Interviewer: A phenylalanine ends the chain of our target, a bacterial lipopolysaccharide-assembly protein, and the starting nanobody gathers several side chains around it.

The target is: MMRREKMPSGTAEKTTPKGQREHRPLRIDWPLMGTVLLTLLLSGCGYSFSGMSKSAYPSTQSVFVDTFTNRTSEANLDIIIRAAFSNEIVQNGHFKLVSSRGEADAIFRGTILSLQVAPLAYKAGSLSAEDRITVTLELFFEERVNGRTLWTNGSFIGTGDYRVTAVGATEANRKNSLIKLAGDAAEKAYRLMMSDF

The starting nanobody is: EVQLLESGGGEVQPGGSLRLSCAASGFLFSTAGFSWYRQAPGKQREWVSVINPRGNTKYAESVKGRFTISRDNAKNTLYLQMSSLRAEDTAVYYCVRMGGMGDVGVPSPNDYWGQGTLVTVKP

A model of the two together, with the target as the first chain:
Amino acid sequence: MMRREKMPSGTAEKTTPKGQREHRPLRIDWPLMGTVLLTLLLSGCGYSFSGMSKSAYPSTQSVFVDTFTNRTSEANLDIIIRAAFSNEIVQNGHFKLVSSRGEADAIFRGTILSLQVAPLAYKAGSLSAEDRITVTLELFFEERVNGRTLWTNGSFIGTGDYRVTAVGATEANRKNSLIKLAGDAAEKAYRLMMSDF
Amino acid sequence: EVQLLESGGGEVQPGGSLRLSCAASGFLFSTAGFSWYRQAPGKQREWVSVINPRGNTKYAESVKGRFTISRDNAKNTLYLQMSSLRAEDTAVYYCVRMGGMGDVGVPSPNDYWGQGTLVTVKP
Repeated sequence: MMRREKMPSGTAEKTTPKGQREHRPLRIDWPLMGTVLLTLLLSGCGYSFSGMSKSAYPSTQSVFVDTFTNRTSEANLDIIIRAAFSNEIVQNGHFKLVSSRGEADAIFRGTILSLQVAPLAYKAGSLSAEDRITVTLELFFEERVNGRTLWTNGSFIGTGDYRVTAVGATEANRKNSLIKLAGDAAEKAYRLMMSDF
Repeated sequence: EVQLLESGGGEVQPGGSLRLSCAASGFLFSTAGFSWYRQAPGKQREWVSVINPRGNTKYAESVKGRFTISRDNAKNTLYLQMSSLRAEDTAVYYCVRMGGMGDVGVPSPNDYWGQGTLVTVKP
């Protein structure tokens, strides 16, 4: 079901209160007060708008990042990756991140297609000293109302390396590598998406 | 399992035209981005053109206006139409499926490369 209606911005513009000090016993000149109010409004209005007039997606102001489908055996990778993309959207500031699908102009979603682990370096006895994780993502950015694909990348591949040591430390190293990989993926995918590439 | 098979290369006179094809298999073609690169003898690989899944394109300045990248999602085939060919266009042309983690026009370790097809522009 297609809806082309642009959702109103859910983020209230941060207008600076007009609560600057009143200047008494000074007379309040009407032209001076009008100029101050206009200046404050213009400054607050233009700066708070996360306008998309120069972006590849001029009709998109709000985004919902959906849960990722996890086709791998790596627990919580969907949570890690979703958090990374959500953080990238917030940190960038071009779109407003919203908490529900119905509030959004566009949906960002994806699938974790695969995770492969291979030795990168060896220690004595052919034991791995360092492993490489390779994650393949399928990513979609879609208009909510009509389901139209705004941007996609079906073979988005990222890598991360970690040291193989004692079991507990190896798990922590692996998790940290996945978190870094997810952040790198989110940043680069977002850059391609914003250039419509 | 991923395969990229370039074809359509050959000899051509200056000012002539060729159409390169890249038949792809082993992945979902319609959601992938693709590039053409070329490598002249004794030179480094050079980016030529890119097309994203939505059909948006970019070109190196040296080929802009003469080369056209296109895709046919129904046939899982990428094309490069080359016209007004010059001697400096002589190279092995590579079809590349982009791995998504690099800048446009910059090779990434996660890119998958075809074997290439030779284009020779004779004087």

What kind of evidence do we have?

Designer: All the structures and binding outcomes here are computed, and none is measured. That phenylalanine is target F197. Each step is compared with the template, meaning the best design so far.

Interviewer: What does the substitution N56Y do in the binder's CDR2?

Designer: Predicted affinity falls sharply. N56 hydrogen-bonds to the side chain and backbone of target D196 and rests against F197. With tyrosine there is no reliable binding pose, perhaps because its rigid ring cannot reproduce those polar contacts.

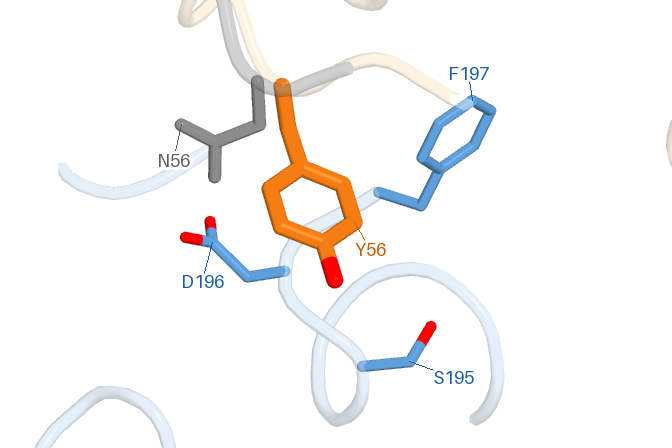
Binder N56Y beside target S195, D196 and F197, with the old side chain gray, the new one orange and target residues blue. In every panel, a dashed line is a polar contact in that particular model; the text goes by what most predictions agree on, which may be fewer bonds.

Interviewer: And T31S, R54N and D103N together?

Designer: That variant is predicted to bind far worse, with no dependable placement. In the template, T31 lies against target F140 and T152, while R54 and D103 form salt bridges with target D196 and R191, respectively. A methyl group and both charges go at once, so this step cannot separate their effects.

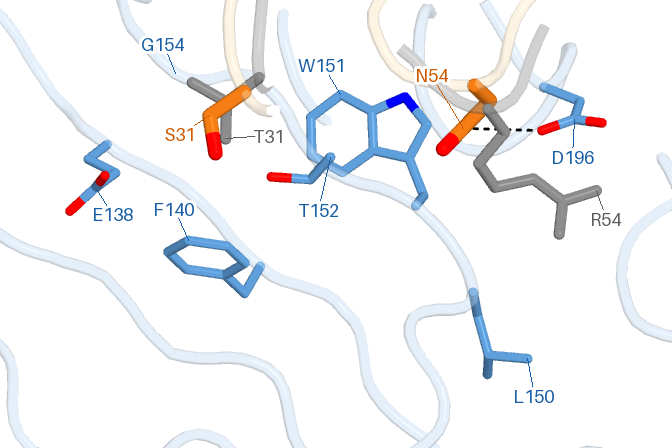
Binder R54N and T31S with target F140, L150, T152, G154 and D196.

Interviewer: What about R54K with D103E?

Designer: Predicted affinity falls, and the pose is uncertain. Both charges survive, which suggests that at least one salt bridge also depends on side-chain length or shape.

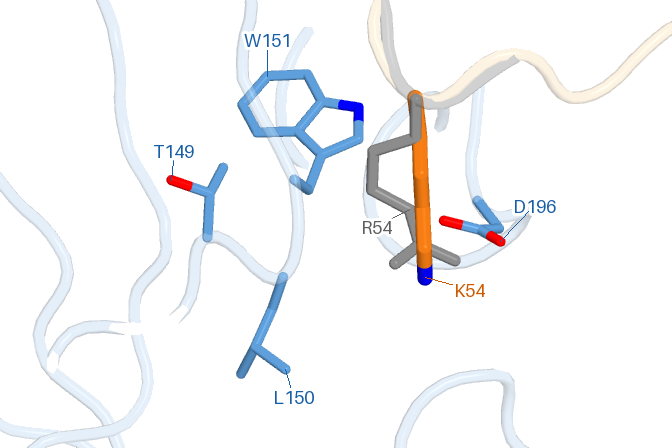
Binder R54K with target L150, W151 and D196.

Interviewer: How do D103N and V104G fare in CDR3?

Designer: Much worse, by prediction. The charge facing target R191 disappears along with the valine side chain touching target F197, and no clear pose remains.

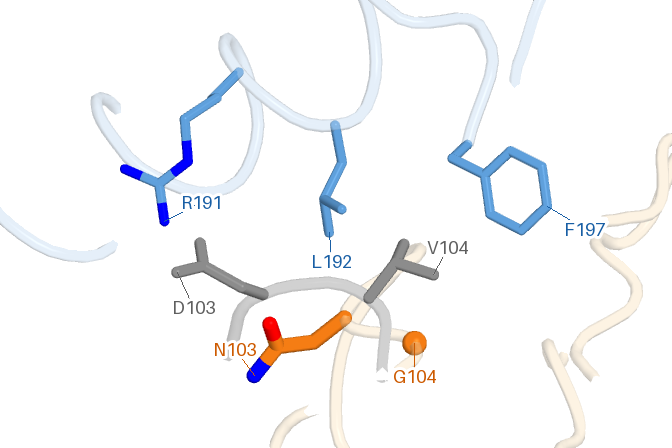
Binder D103N and V104G, overlaid on the earlier pose, with target R191, L192 and F197.

Interviewer: What happens with P53I and N56E?

Designer: Predicted affinity drops steeply, leaving the placement unresolved. P53 sits against target T152 and may help shape CDR2. Glutamate at 56 would also bring a negative charge near target D196, so either substitution could be responsible.

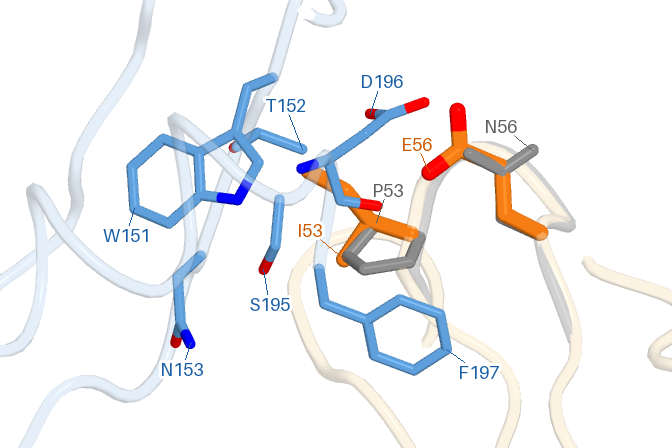
Binder N56E and P53I, overlaid on the earlier pose, with target T152, D196 and F197.

Interviewer: And T31H, M101V and V104W?

Designer: The combination is predicted to bind much worse and has no settled pose. M101 lies between target strand residues F156 to G158 and helix residues D184, A185 and K188. Valine may be too short to span that space, though the larger side chains at 31 and 104 could also interfere.

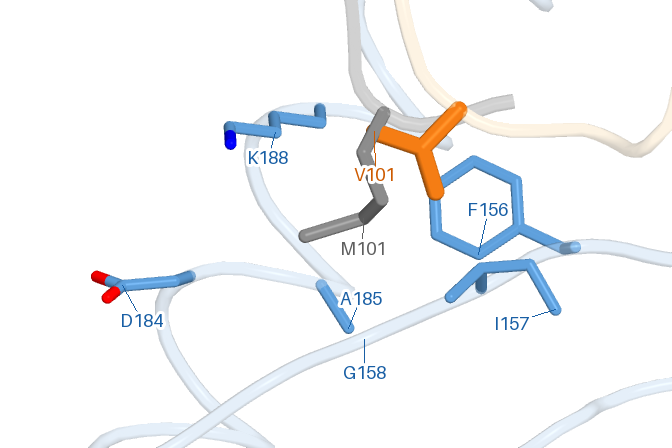
Binder M101V with target F156, I157, G158, D184, A185 and K188.

Interviewer: What does D103N do alone?

Designer: It brings a large fall in predicted affinity, and the pose becomes unreliable. Asparagine is about the size of aspartate but neutral, so the likely cost is the salt bridge to target R191.

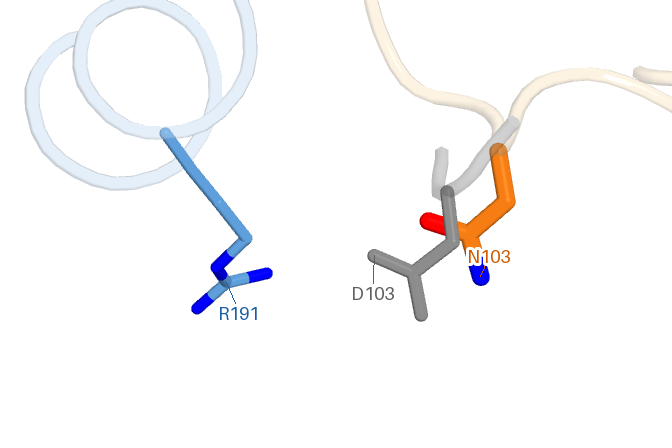
Binder D103N with target R191.

Interviewer: How about N56R, K58R and V104A?

Designer: Predicted binding is far worse. All three original residues touch target F197, so much of that ring's surroundings changes at once. Without a trustworthy pose, I cannot single out a cause.

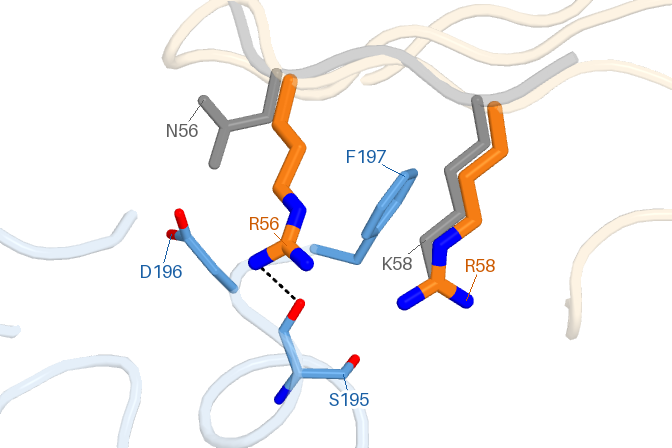
Binder N56R and K58R with target S195, D196 and F197.

Interviewer: And P53T by itself?

Designer: Predicted affinity falls a long way, with no firm placement. Threonine, like the earlier isoleucine, branches close to the backbone, which may suit the loop or its contact with target T152 poorly.

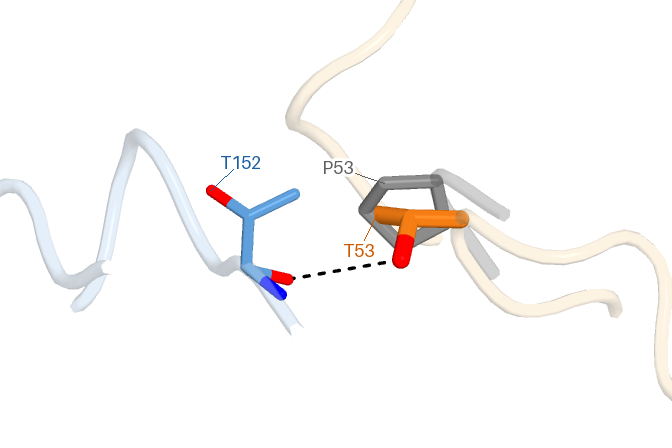
Binder P53T with target T152.

Interviewer: What does G33I do in CDR1?

Designer: Predicted affinity rises. Glycine makes no consistent target contact, whereas isoleucine reaches F197, plausibly filling a hydrophobic gap beside the ring. Elsewhere, binder D103 gains a salt bridge to target K188, and binder N110 loses its hydrogen bond to the backbone of target I157. G33I joins the template.

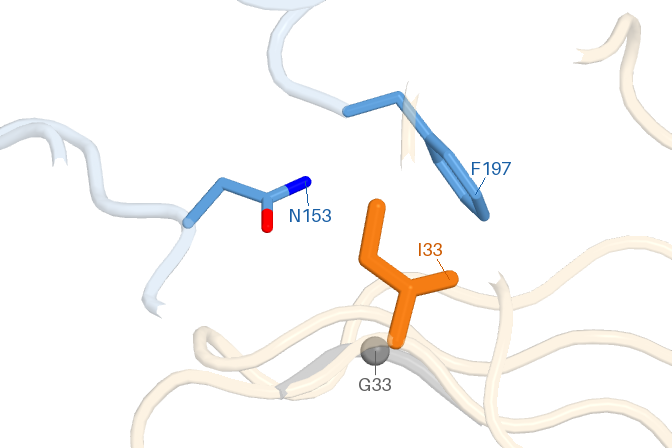
Binder G33I with target N153 and F197.

Interviewer: On that template, what about N52H and D103Y?

Designer: The pair is predicted to bind far worse and cannot be placed reliably. N52 hydrogen-bonds to the backbone of target D196 and touches F197, a fit that histidine may disturb. Tyrosine also removes the charge paired with target K188.

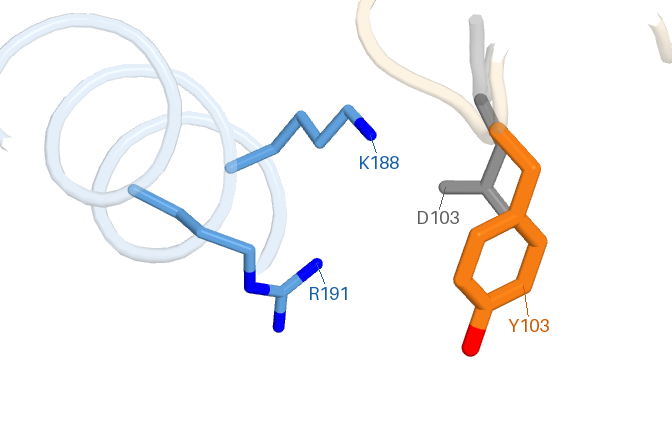
Binder D103Y, overlaid on the earlier pose, with target K188 and R191.

Interviewer: And G100S with D103S?

Designer: Predicted affinity falls heavily, and the pose is in doubt. G100 just grazes the target around F156, I157 and K188, where a side chain might not fit. Losing the D103 charge could be explanation enough, however.

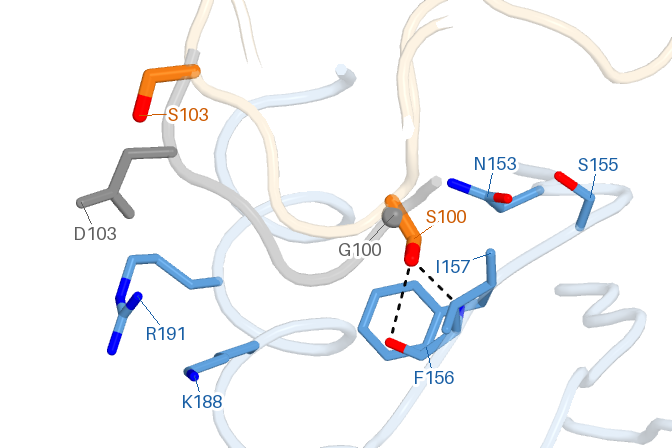
Binder G100S and D103S with target F156, I157, K188 and R191.

Interviewer: What comes of T31Y, R97N and G99S?

Designer: They are predicted to bind much worse, although a pose persists. Y31 and S99 keep the backbone hydrogen bonds to target G154 and I157 and add packing there. N97 only brushes target S155, where arginine lies against it, and binder D103 loses its bridge to target K188. Those losses may outweigh the added packing.

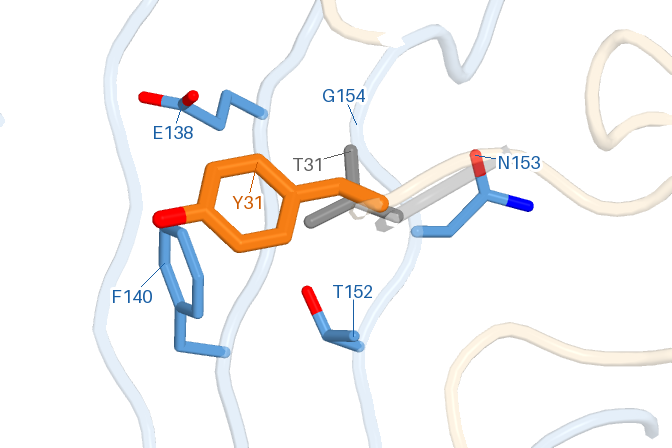
Binder T31Y with target F140, T152 and G154.

Interviewer: How about V50W and G100N?

Designer: There is a steep fall in predicted affinity and no convincing pose. V50 already touches target F197, so tryptophan may crowd it, while asparagine at 100 may crowd the target strand.

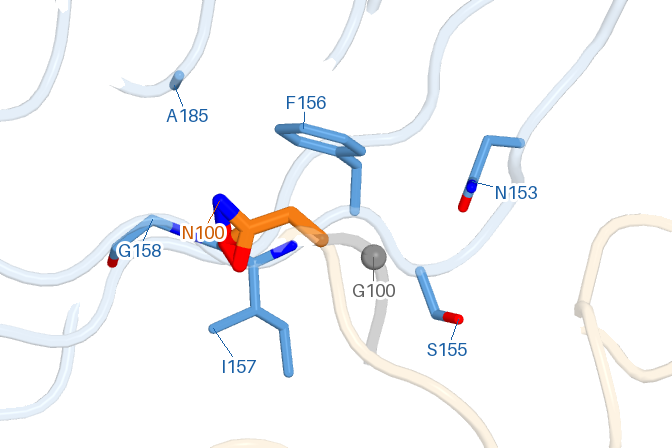
Binder G100N with target S155, F156, I157 and A185.

Interviewer: And T31I, G100M and G102W?

Designer: This variant is predicted to bind far worse, with its placement unclear. Isoleucine lacks the hydroxyl that T31 offers to the backbone of target G154. Two CDR3 glycines also become bulky, including G102, whose backbone hydrogen-bonds to target K188. Any of these could contribute.

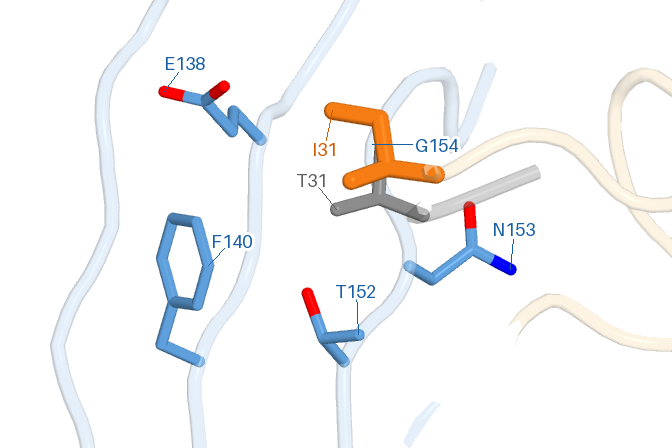
Binder T31I with target F140, T152 and G154.

Interviewer: What do L28T and N56R do?

Designer: Predicted affinity rises sharply, and both enter the template. R56 keeps the hydrogen bond to the backbone of target D196 and the contact with F197, and forms a salt bridge with D196. Binder N110 regains its hydrogen bond to target I157. Position 28 only skims target E138 before and after, so arginine looks the likelier contributor, though it is not isolated. Its earlier poor showing comes with K58R and V104A and without I33, so context seems to matter.

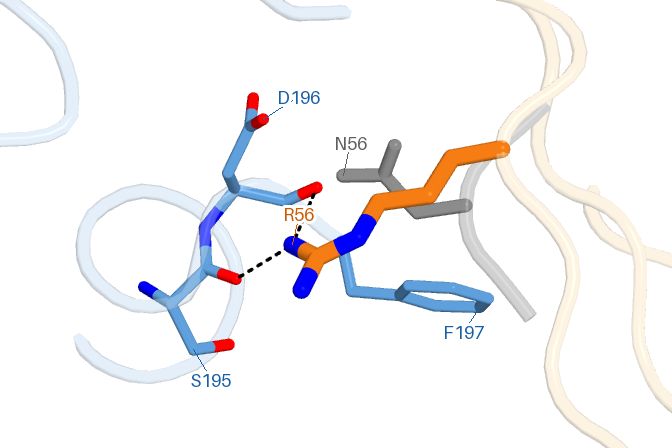
Binder N56R with target S195, D196 and F197.

Interviewer: And F34M, P53F and M98H?

Designer: The variant is predicted to bind better, and all three are kept. F53 lies against target W151 as well as T152, plausibly a useful aromatic contact. Position 34 has no persistent target contact either way, H98 adds only a faint touch on target L192, and binder T31 loses its packing with target F140. The gain belongs to the set.

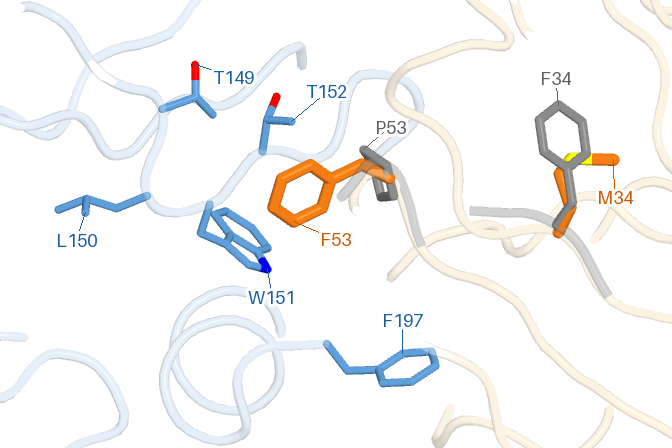
Binder P53F and F34M with target W151, T152 and F197.

Interviewer: Which design comes out best overall?

Designer: The one carrying L28T, G33I, F34M, P53F, N56R and M98H. It is predicted to bind far better than the start, with a confidently modelled interface.

Its sequence is: EVQLLESGGGEVQPGGSLRLSCAASGFTFSTAIMSWYRQAPGKQREWVSVINFRGRTKYAESVKGRFTISRDNAKNTLYLQMSSLRAEDTAVYYCVRHGGMGDVGVPSPNDYWGQGTLVTVKP

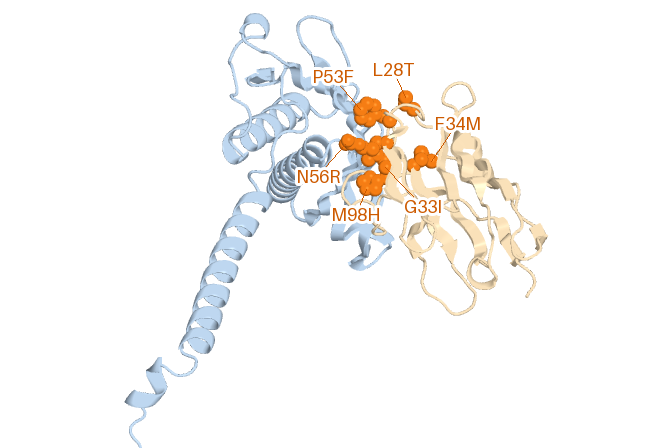
The final complex, with the target pale blue, the binder pale orange and side chains that differ from the start as orange spheres.

Interviewer: So what does this target want from a binder?

Designer: The predictions favor enclosing target F197 with moderately sized hydrophobic side chains, binder I33, V50 and V104, helped by N52, R56 and K58. They favor arginines at 54 and 56 beside target D196, and aspartate at 103 facing target R191 or K188. Binder T31 and G99 pair their backbones with target G154 and I157, the long, flexible M101 spans strand and helix, and aromatic F53 meets target W151.

The clearest things to avoid are neutralizing D103, tyrosine at 56 and threonine at 53. The predictions also lean against replacing G100, shortening M101, altering R54 or resizing V50 and V104, though that evidence comes only from combined substitutions.